# A nanobody against a Flavobacterium DUF2805 protein

The nanobody covers a largely helical surface of a DUF2805 domain-containing protein from Flavobacterium. The patch mixes aliphatic and aromatic side chains with polar groups, including several glutamates. All the structures and outcomes described here come from computation, and none has been measured in the laboratory.

Target sequence: MRKSKRPEISSAQTARVKKLALEERNPFEAIKKEFGFSEQEIIEIMKTLLKPDPFEVWRKKAVAAKPKPKAPKIDDFDEDLDGKYYIKNKF

Starting nanobody: DVQLVESGGGLVQPGGSLRLSCAASESGFARGNNAWYRQGPGEQRELVAVIARNDALVYADSVKGRFTISRDNAKNMVYLLMSNLRPEDTAVYYCNRLSSRPWGQGTQVTVSS

Predicted structure:
């Protein structure tokens, strides 16, 4: 169940965000999963955590490394686009 | 439209402390991903501290160990406790939802020896 609580939620997580941003293959997904920041929020955070030149290098790599969806999104197939009746029944 | 009112700024000596407050017209504002920014004389606005929806904290290197961001969801307030202030911390300080507009008027912090 998703009701686990953490009364000891750590406070200064700056190093953790920076580690995920620099070491993970998919930094946006990793940081979003752990902290709930959006891509735009992550970019703004990293702009303050890195000096300007390393930030631009990081940003270009991170944006280019965004994964494509592992599978097609179901909602892309639930309309009359290609007429797949079985996609509709999935609801 | 969200209105933001920063307060608590003032003139302090180096090494002093201040607590800034952020009030917002939107209810539930304090529960979001919130941040403090500052803009020094002739400088661009920079992010200083973040408190995430899950209470994780992120700080700029220039203020880590000296500043603490916090919130009170019941009062819908976000705070920035600034300790061991330095002249370099002189700036107008703004609060906002992270990556959001518009800005409030800010609150001036001046650290002068």
């Amino acid at each position: 169940m998703r009701k686990s609580k953490r009364p000891e939620i750590s406070s200064a997580q700056t190093a953790r965000v920076k580690k995920l941003a620099l070491e993970e293959r998919n930094p946006f997904e990793a940081i979003k999963k752990e902290f709930g920041f959006s891509e735009q929020e992550i970019i703004e955070i990293m702009k303050t955590l890195l000096k300007p030149d390393p930030f631009e290098v990081w940003r270009k790599k991170a944006v280019a490394a965004k994964p494509k969806p592992k599978a097609p999104k179901i909602d892309d197939f639930d309309e009359d686009l290609d007429g797949k009746y079985y996609i509709k029944n999935k609801f | 439209d969200v209105q933001l009112v920063e307060s608590g700024g003032g003139l302090v000596q180096p090494g002093g402390s201040l607590r800034l407050s952020c009030a917002a017209s939107e209810s539930g504002f304090a529960r979001g991903n919130n941040a403090w920014y500052r803009q020094g004389p002739g400088e661009q606005r920079e992010l200083v501290a973040v408190i995430a929806r899950n209470d994780a904290l992120v700080y700029a290197d220039s203020v880590k160990g000296r500043f603490t961001i916090s919130r009170d969801n019941a009062k819908n307030m976000v705070y920035l406790l600034m300790s061991n202030l330095r002249p370099e911390d002189t700036a107008v300080y703004y609060c906002n939802r992270l990556s959001s507009r518009p800005w409030g008027q800010g609150t001036q912090v001046t650290v002068s020896s």

Residues are numbered sequentially along each chain, without an antibody numbering scheme. On the target, the patch includes a helix bearing S10, Q13, T14 and V17, the neighboring aromatics F35 and F37, and a helical stretch from Q40 to L49. The nanobody meets it with its three binding loops, CDR1 to CDR3, and part of its framework.

Every change is made in the binder. Each candidate is built from, and compared with, the best design so far, called the template.

## Candidate 1: L98I

L98I is predicted to destabilize the complex severely. In the template, this CDR3 leucine packs against target F37, E41 and I45, but with isoleucine the binder has no reliable placement. The two residues are equal in size, so shape is the likely issue: isoleucine branches next to the backbone and may be unable to fill the same space. Leucine stays.

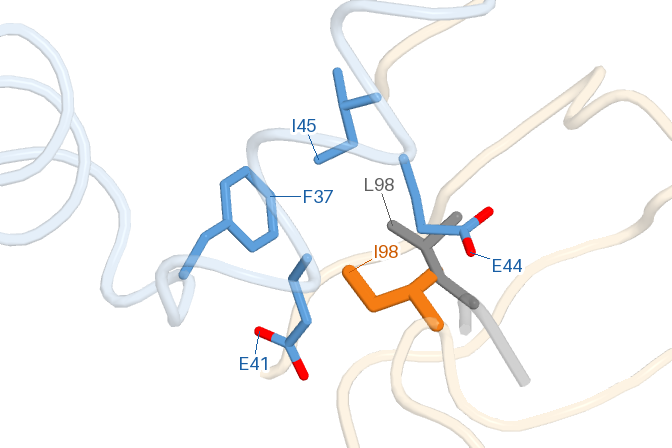
L98I beside target F37, E41, E44 and I45, with the old side chain gray, the new one orange and target residues blue. The close-ups each come from a single predicted structure, whose polar contacts are dashed; the text counts only contacts that most of the models share.

## Candidate 2: V58I

With V58I, the design ranks higher. The CDR2 valine touches target T14 and L49. Isoleucine keeps T14, gives up L49 and reaches Q13, V17 and F37. It retains valine's branching while adding one carbon, which plausibly fills more of the nonpolar space around V17 and F37. This candidate becomes the template.

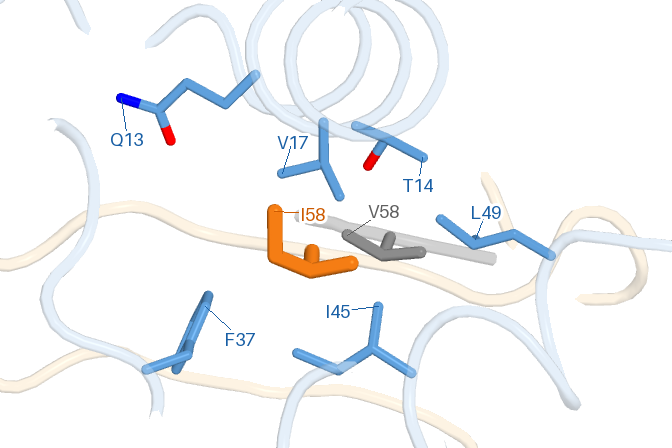
V58I among target Q13, T14, V17, F37, I45 and L49.

## Candidate 3: I58Y

I58Y ranks far lower. The isoleucine's packing against target Q13, T14, V17 and F37 gives way to a complex too uncertain to interpret. A site that accepts one extra carbon may well lack room for a rigid ring tipped with a hydroxyl. The template keeps I58.

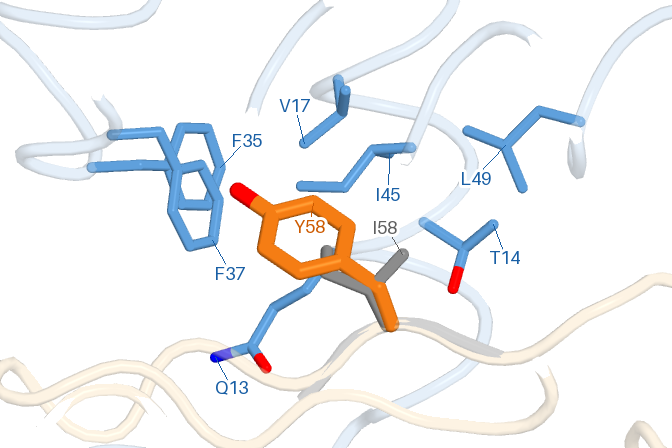
I58Y laid onto the template's pose, with target Q13, T14, V17, F35, F37, I45 and L49.

## Candidate 4: A52L/I58Y/S99G

Together, A52L/I58Y/S99G are predicted to destabilize the complex greatly. In the template, CDR2 residues A52 and I58 both touch target F37, while S99 in CDR3 packs against Q40 and E41 and hydrogen-bonds to E44. No dependable pose remains. I58Y is very damaging alone, so this discarded candidate says little about the other two changes.

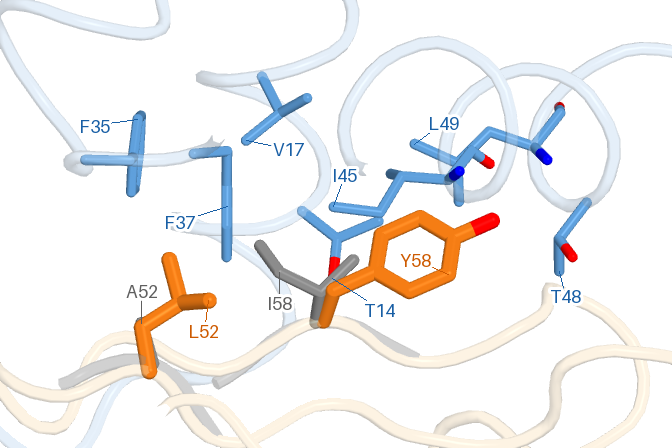
I58Y and A52L overlaid on the template's pose, near target T14, V17, F35, F37, I45, T48 and L49.

## Candidate 5: L98P

Introducing L98P sends the design far down the ranking. The model can no longer settle on a binding arrangement. Proline is shorter than leucine and constrains the backbone, so it could both lose the packing on target F37, E41 and I45 and distort CDR3. The template is unchanged.

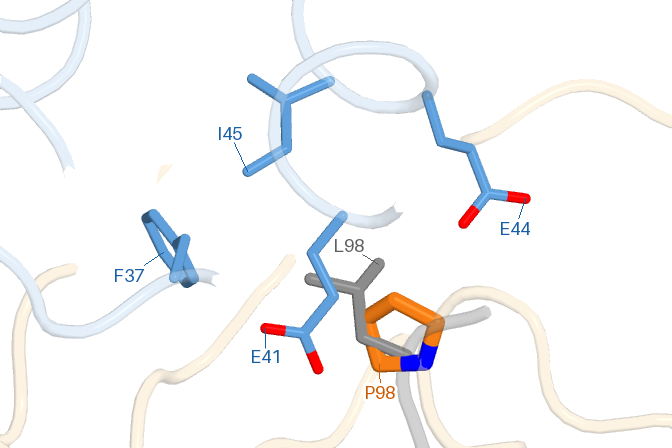
L98P placed on the template's pose, beside target F37, E41, E44 and I45.

## Candidate 6: N33E/L57N/L98I

The N33E/L57N/L98I combination ranks much lower. Template N33, in CDR1, touches target F37 and hydrogen-bonds to E41. L57, in CDR2, packs on target S10 and makes a backbone hydrogen bond to Q13. The variant has no trustworthy pose and is dropped. A glutamate facing target E41 could be repelled, but L98I already suffices for a loss this large.

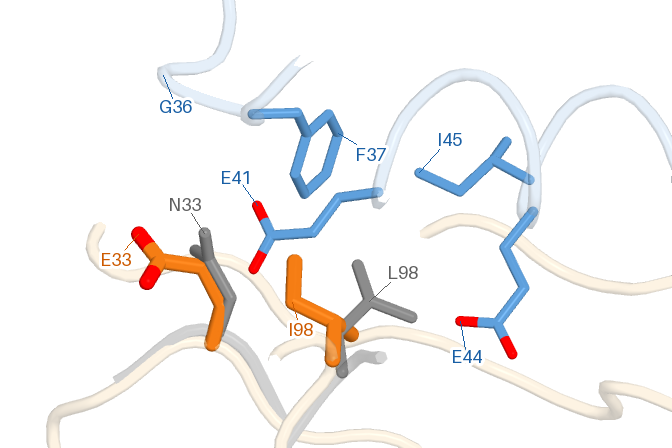
L98I and N33E superimposed on the template's pose, with target G36, F37, E41, E44 and I45.

## Candidate 7: D55Q

D55Q leaves the ranking about where it was. Both aspartate and glutamine at this CDR2 position only graze target Q13. With so little contact, removing the charge and lengthening the side chain apparently matter little. D55 is retained.

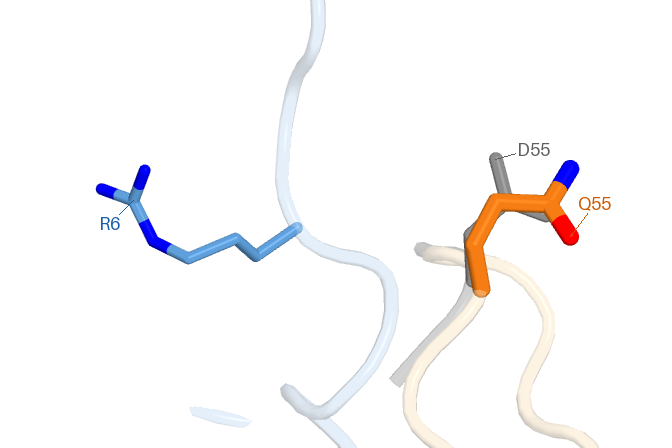
D55Q shown with target R6.

## Candidate 8: A52K/L57P/Y59R

Strong destabilization is predicted for A52K/L57P/Y59R. All three sit in CDR2, where A52 touches target F37, and L57 and Y59 each pack on S10 while making backbone hydrogen bonds to Q13 and T14, respectively. The resulting pose is unreliable. Lysine might crowd F37 and proline might disturb the hydrogen-bonded backbone, but the effects cannot be separated. None of the three is kept.

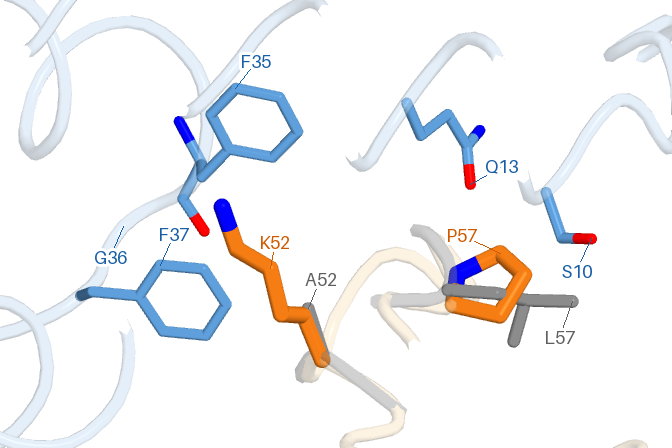
A52K and L57P laid onto the template's pose, near target S10, Q13, F35, G36 and F37.

## Candidate 9: L98K

The L98K candidate ranks far below the template. A positive charge might seem suited to the nearby target glutamates, yet no convincing complex emerges. Leucine also touches target F37 and I45, and a flexible, charged lysine is probably a poor substitute against those nonpolar groups. Leucine remains.

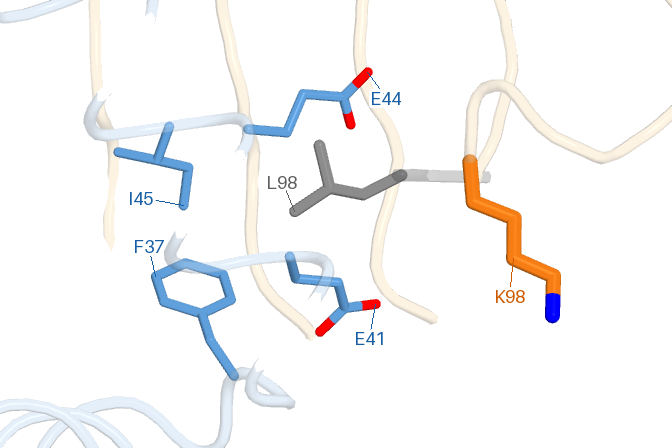
L98K overlaid on the template's pose, with target F37, E41, E44 and I45.

## Candidate 10: A52Y/A56M/Y59H

A52Y/A56M/Y59H is predicted to make the complex much less stable. In the template, the two CDR2 alanines lie against target F37 and F35, respectively, and Y59 meets S10 and T14. The variant cannot be placed with confidence and is set aside. Enlarging both alanines may push the loop off the aromatic rings, although the histidine could also contribute.

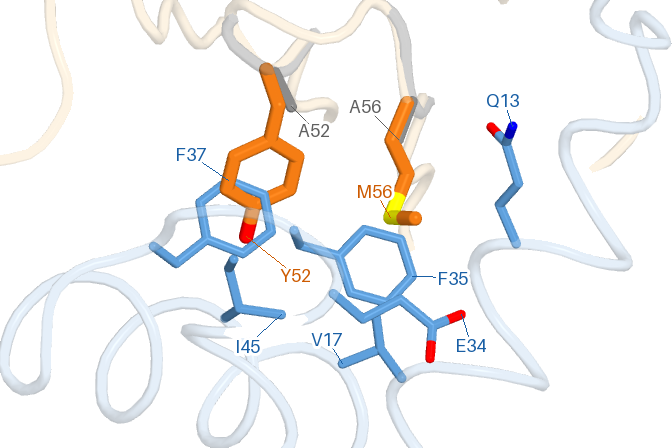
A56M and A52Y placed on the template's pose, among target Q13, V17, E34, F35, F37 and I45.

## Candidate 11: A52V

On its own, A52V ranks far lower. Alanine's methyl group rests on target F37, and adding just two carbons leaves the binder without a well-defined pose. The likely reason is a very tight fit, which would also be consistent with the poor results of candidates carrying leucine, lysine or tyrosine here. A52 stays.

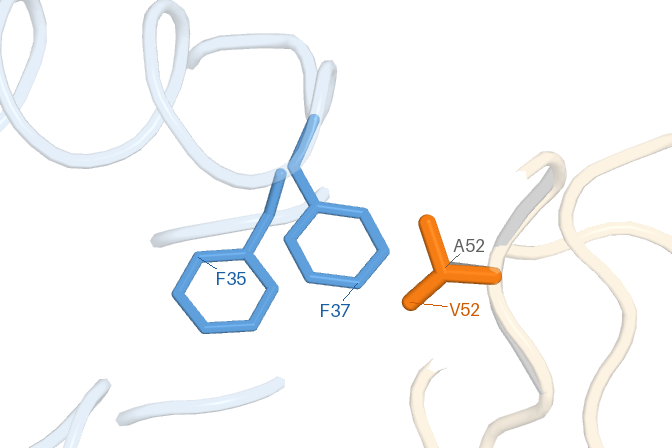
A52V superimposed on the template's pose, next to target F35 and F37.

## Candidate 12: N54I

N54I is predicted to stabilize the complex. This CDR2 asparagine hydrogen-bonds to the backbone of target E34, whereas isoleucine packs against F35. Covering an aromatic ring may be worth more here than a hydrogen bond that water could also supply. The change joins V58I in the template.

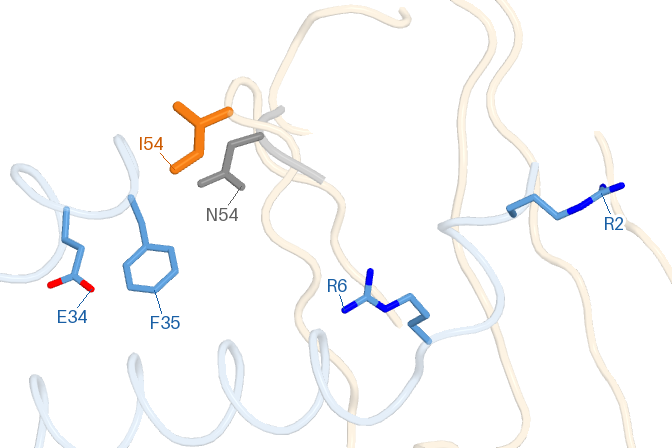
N54I with target R2, R6, E34 and F35.

## Candidate 13: A30S

A30S makes no appreciable difference to the ranking. Neither alanine nor serine at this CDR1 position holds a consistent contact with the target, so the added hydroxyl has no evident partner there. The template keeps alanine.

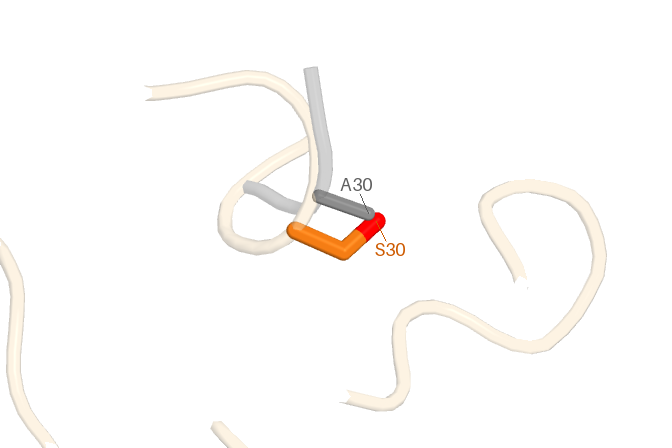
A30S, with no target residue close enough to be drawn.

## Candidate 14: I54N/S99A/S100G

With I54N/S99A/S100G, the design ranks about level with the template. Restoring asparagine reduces the packing on target F35 to a glancing contact with E34 and F35. In CDR3, A99 loses serine's hydrogen bonds to target E44 but packs against Q40, E41 and E44. Position 100 has no persistent target contact before or after.

Since isoleucine ranks above asparagine at position 54 in the single comparison, the CDR3 pair may be offsetting a loss, though it is not tested alone. The template stays as it is, with I54.

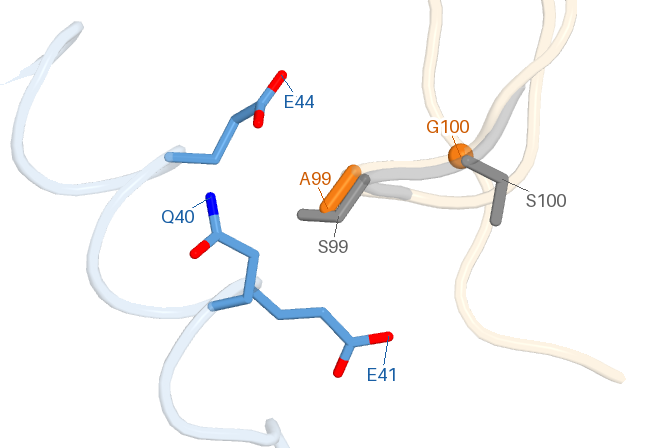
S99A and S100G near target Q40, E41 and E44.

## Candidate 15: Y59N/S99A/S100G

Y59N/S99A/S100G ranks higher than the template. In CDR2, N59 replaces tyrosine's packing on target S10 with a hydrogen bond and preserves the backbone hydrogen bond to T14. A99 again trades its hydrogen bonds to target E44 for packing on Q40, E41 and E44, and G100 has no steady contact. Binder L98 now also reaches E44.

A small amide is a reasonable partner for a serine hydroxyl, and CDR3 may sit more snugly, but no single change can take the credit. All three are carried into the template.

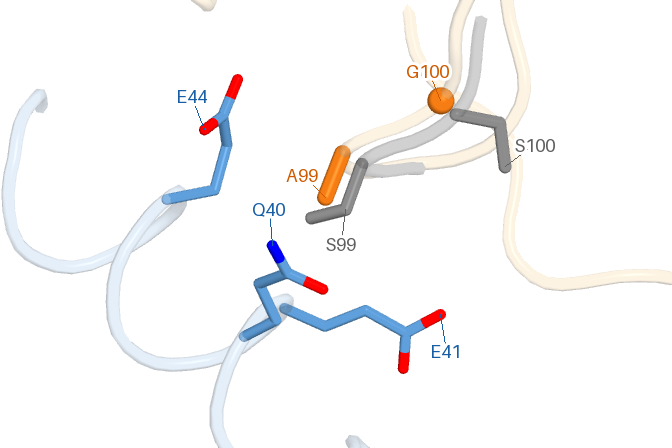
S99A and S100G beside target Q40, E41 and E44.

## Candidate 16: A52Y/I54M/I58S

A steep drop in rank follows A52Y/I54M/I58S. These CDR2 positions normally cover target F37, F35 and the patch around V17, respectively, and the variant yields no credible pose. Tyrosine may overfill position 52 while serine underfills position 58. Methionine's own effect is unknown, and the candidate is discarded.

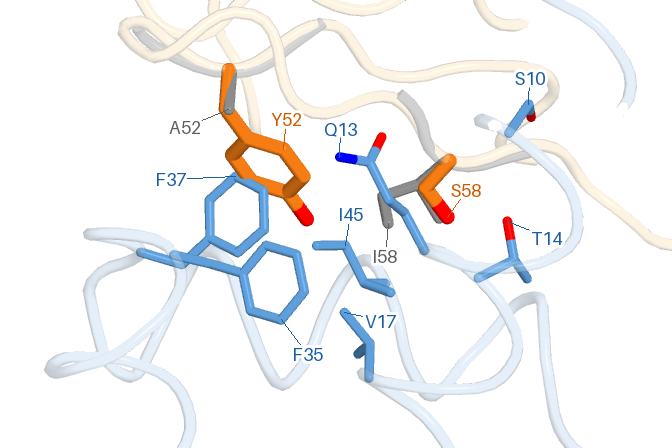
I58S and A52Y laid onto the template's pose, with target S10, Q13, T14, V17, F35, F37 and I45.

## Candidate 17: L98H

L98H is predicted to destabilize the complex sharply. Leucine here packs against target F37, E41, E44 and I45, while histidine leaves the binder's position uncertain. Its flat, polar ring presumably fits this site poorly. Taken with isoleucine, proline and lysine, the result suggests that both leucine's shape and its nonpolar character matter. L98 is kept.

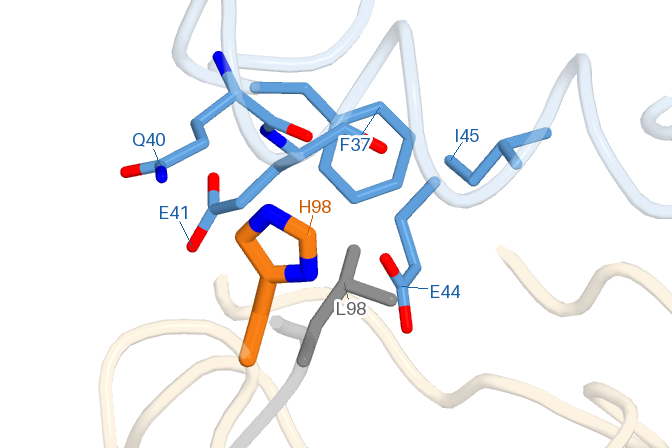
L98H overlaid on the template's pose, among target F37, Q40, E41, E44 and I45.

## The final design

The best design overall is candidate 15, which carries N54I/V58I/Y59N/S99A/S100G. It ranks far above the starting nanobody, and its interface is predicted with confidence.

Final sequence: DVQLVESGGGLVQPGGSLRLSCAASESGFARGNNAWYRQGPGEQRELVAVIARIDALINADSVKGRFTISRDNAKNMVYLLMSNLRPEDTAVYYCNRLAGRPWGQGTQVTVSS

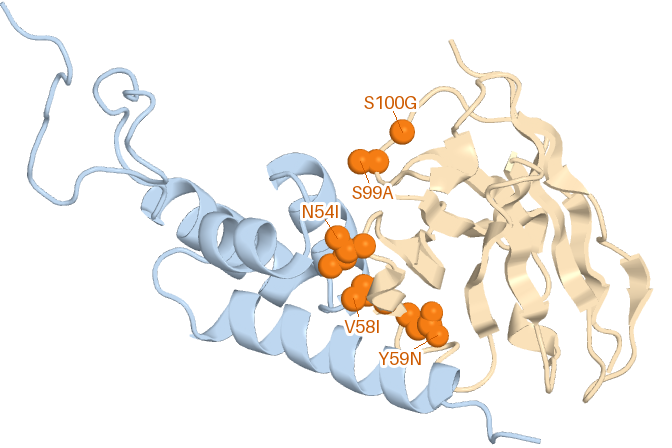
The whole final complex, with the target pale blue, the binder pale orange and side chains that differ from the start as orange spheres.

## What this target wants from a binder

The predictions favor closely fitted side chains around target F37, which is touched by binder N33, V50, A52, I58 and L98. The preferred residues are a small alanine at 52, isoleucine at 58 and leucine at 98. Beside target F35, they favor a nonpolar isoleucine at binder position 54, with A56 also touching the ring.

Polar contacts surround this center in the model. Binder N33 hydrogen-bonds to target E41, binder Y37 to E44 and binder N59 to S10, while the backbones of binder L47, L57 and N59 bond to target T48, Q13 and T14. Most of these are not tested individually. N59, A99 and G100 are favored as a group, and the hydrogen bonds of binder S99 appear dispensable. The changes tried at binder positions 30 and 55 have little effect.

The predictions argue against enlarging binder position 52, placing tyrosine at 58, or replacing L98 with isoleucine, proline, lysine or histidine. Near target F37, even a chemically conservative change is favored only when its shape appears to fit.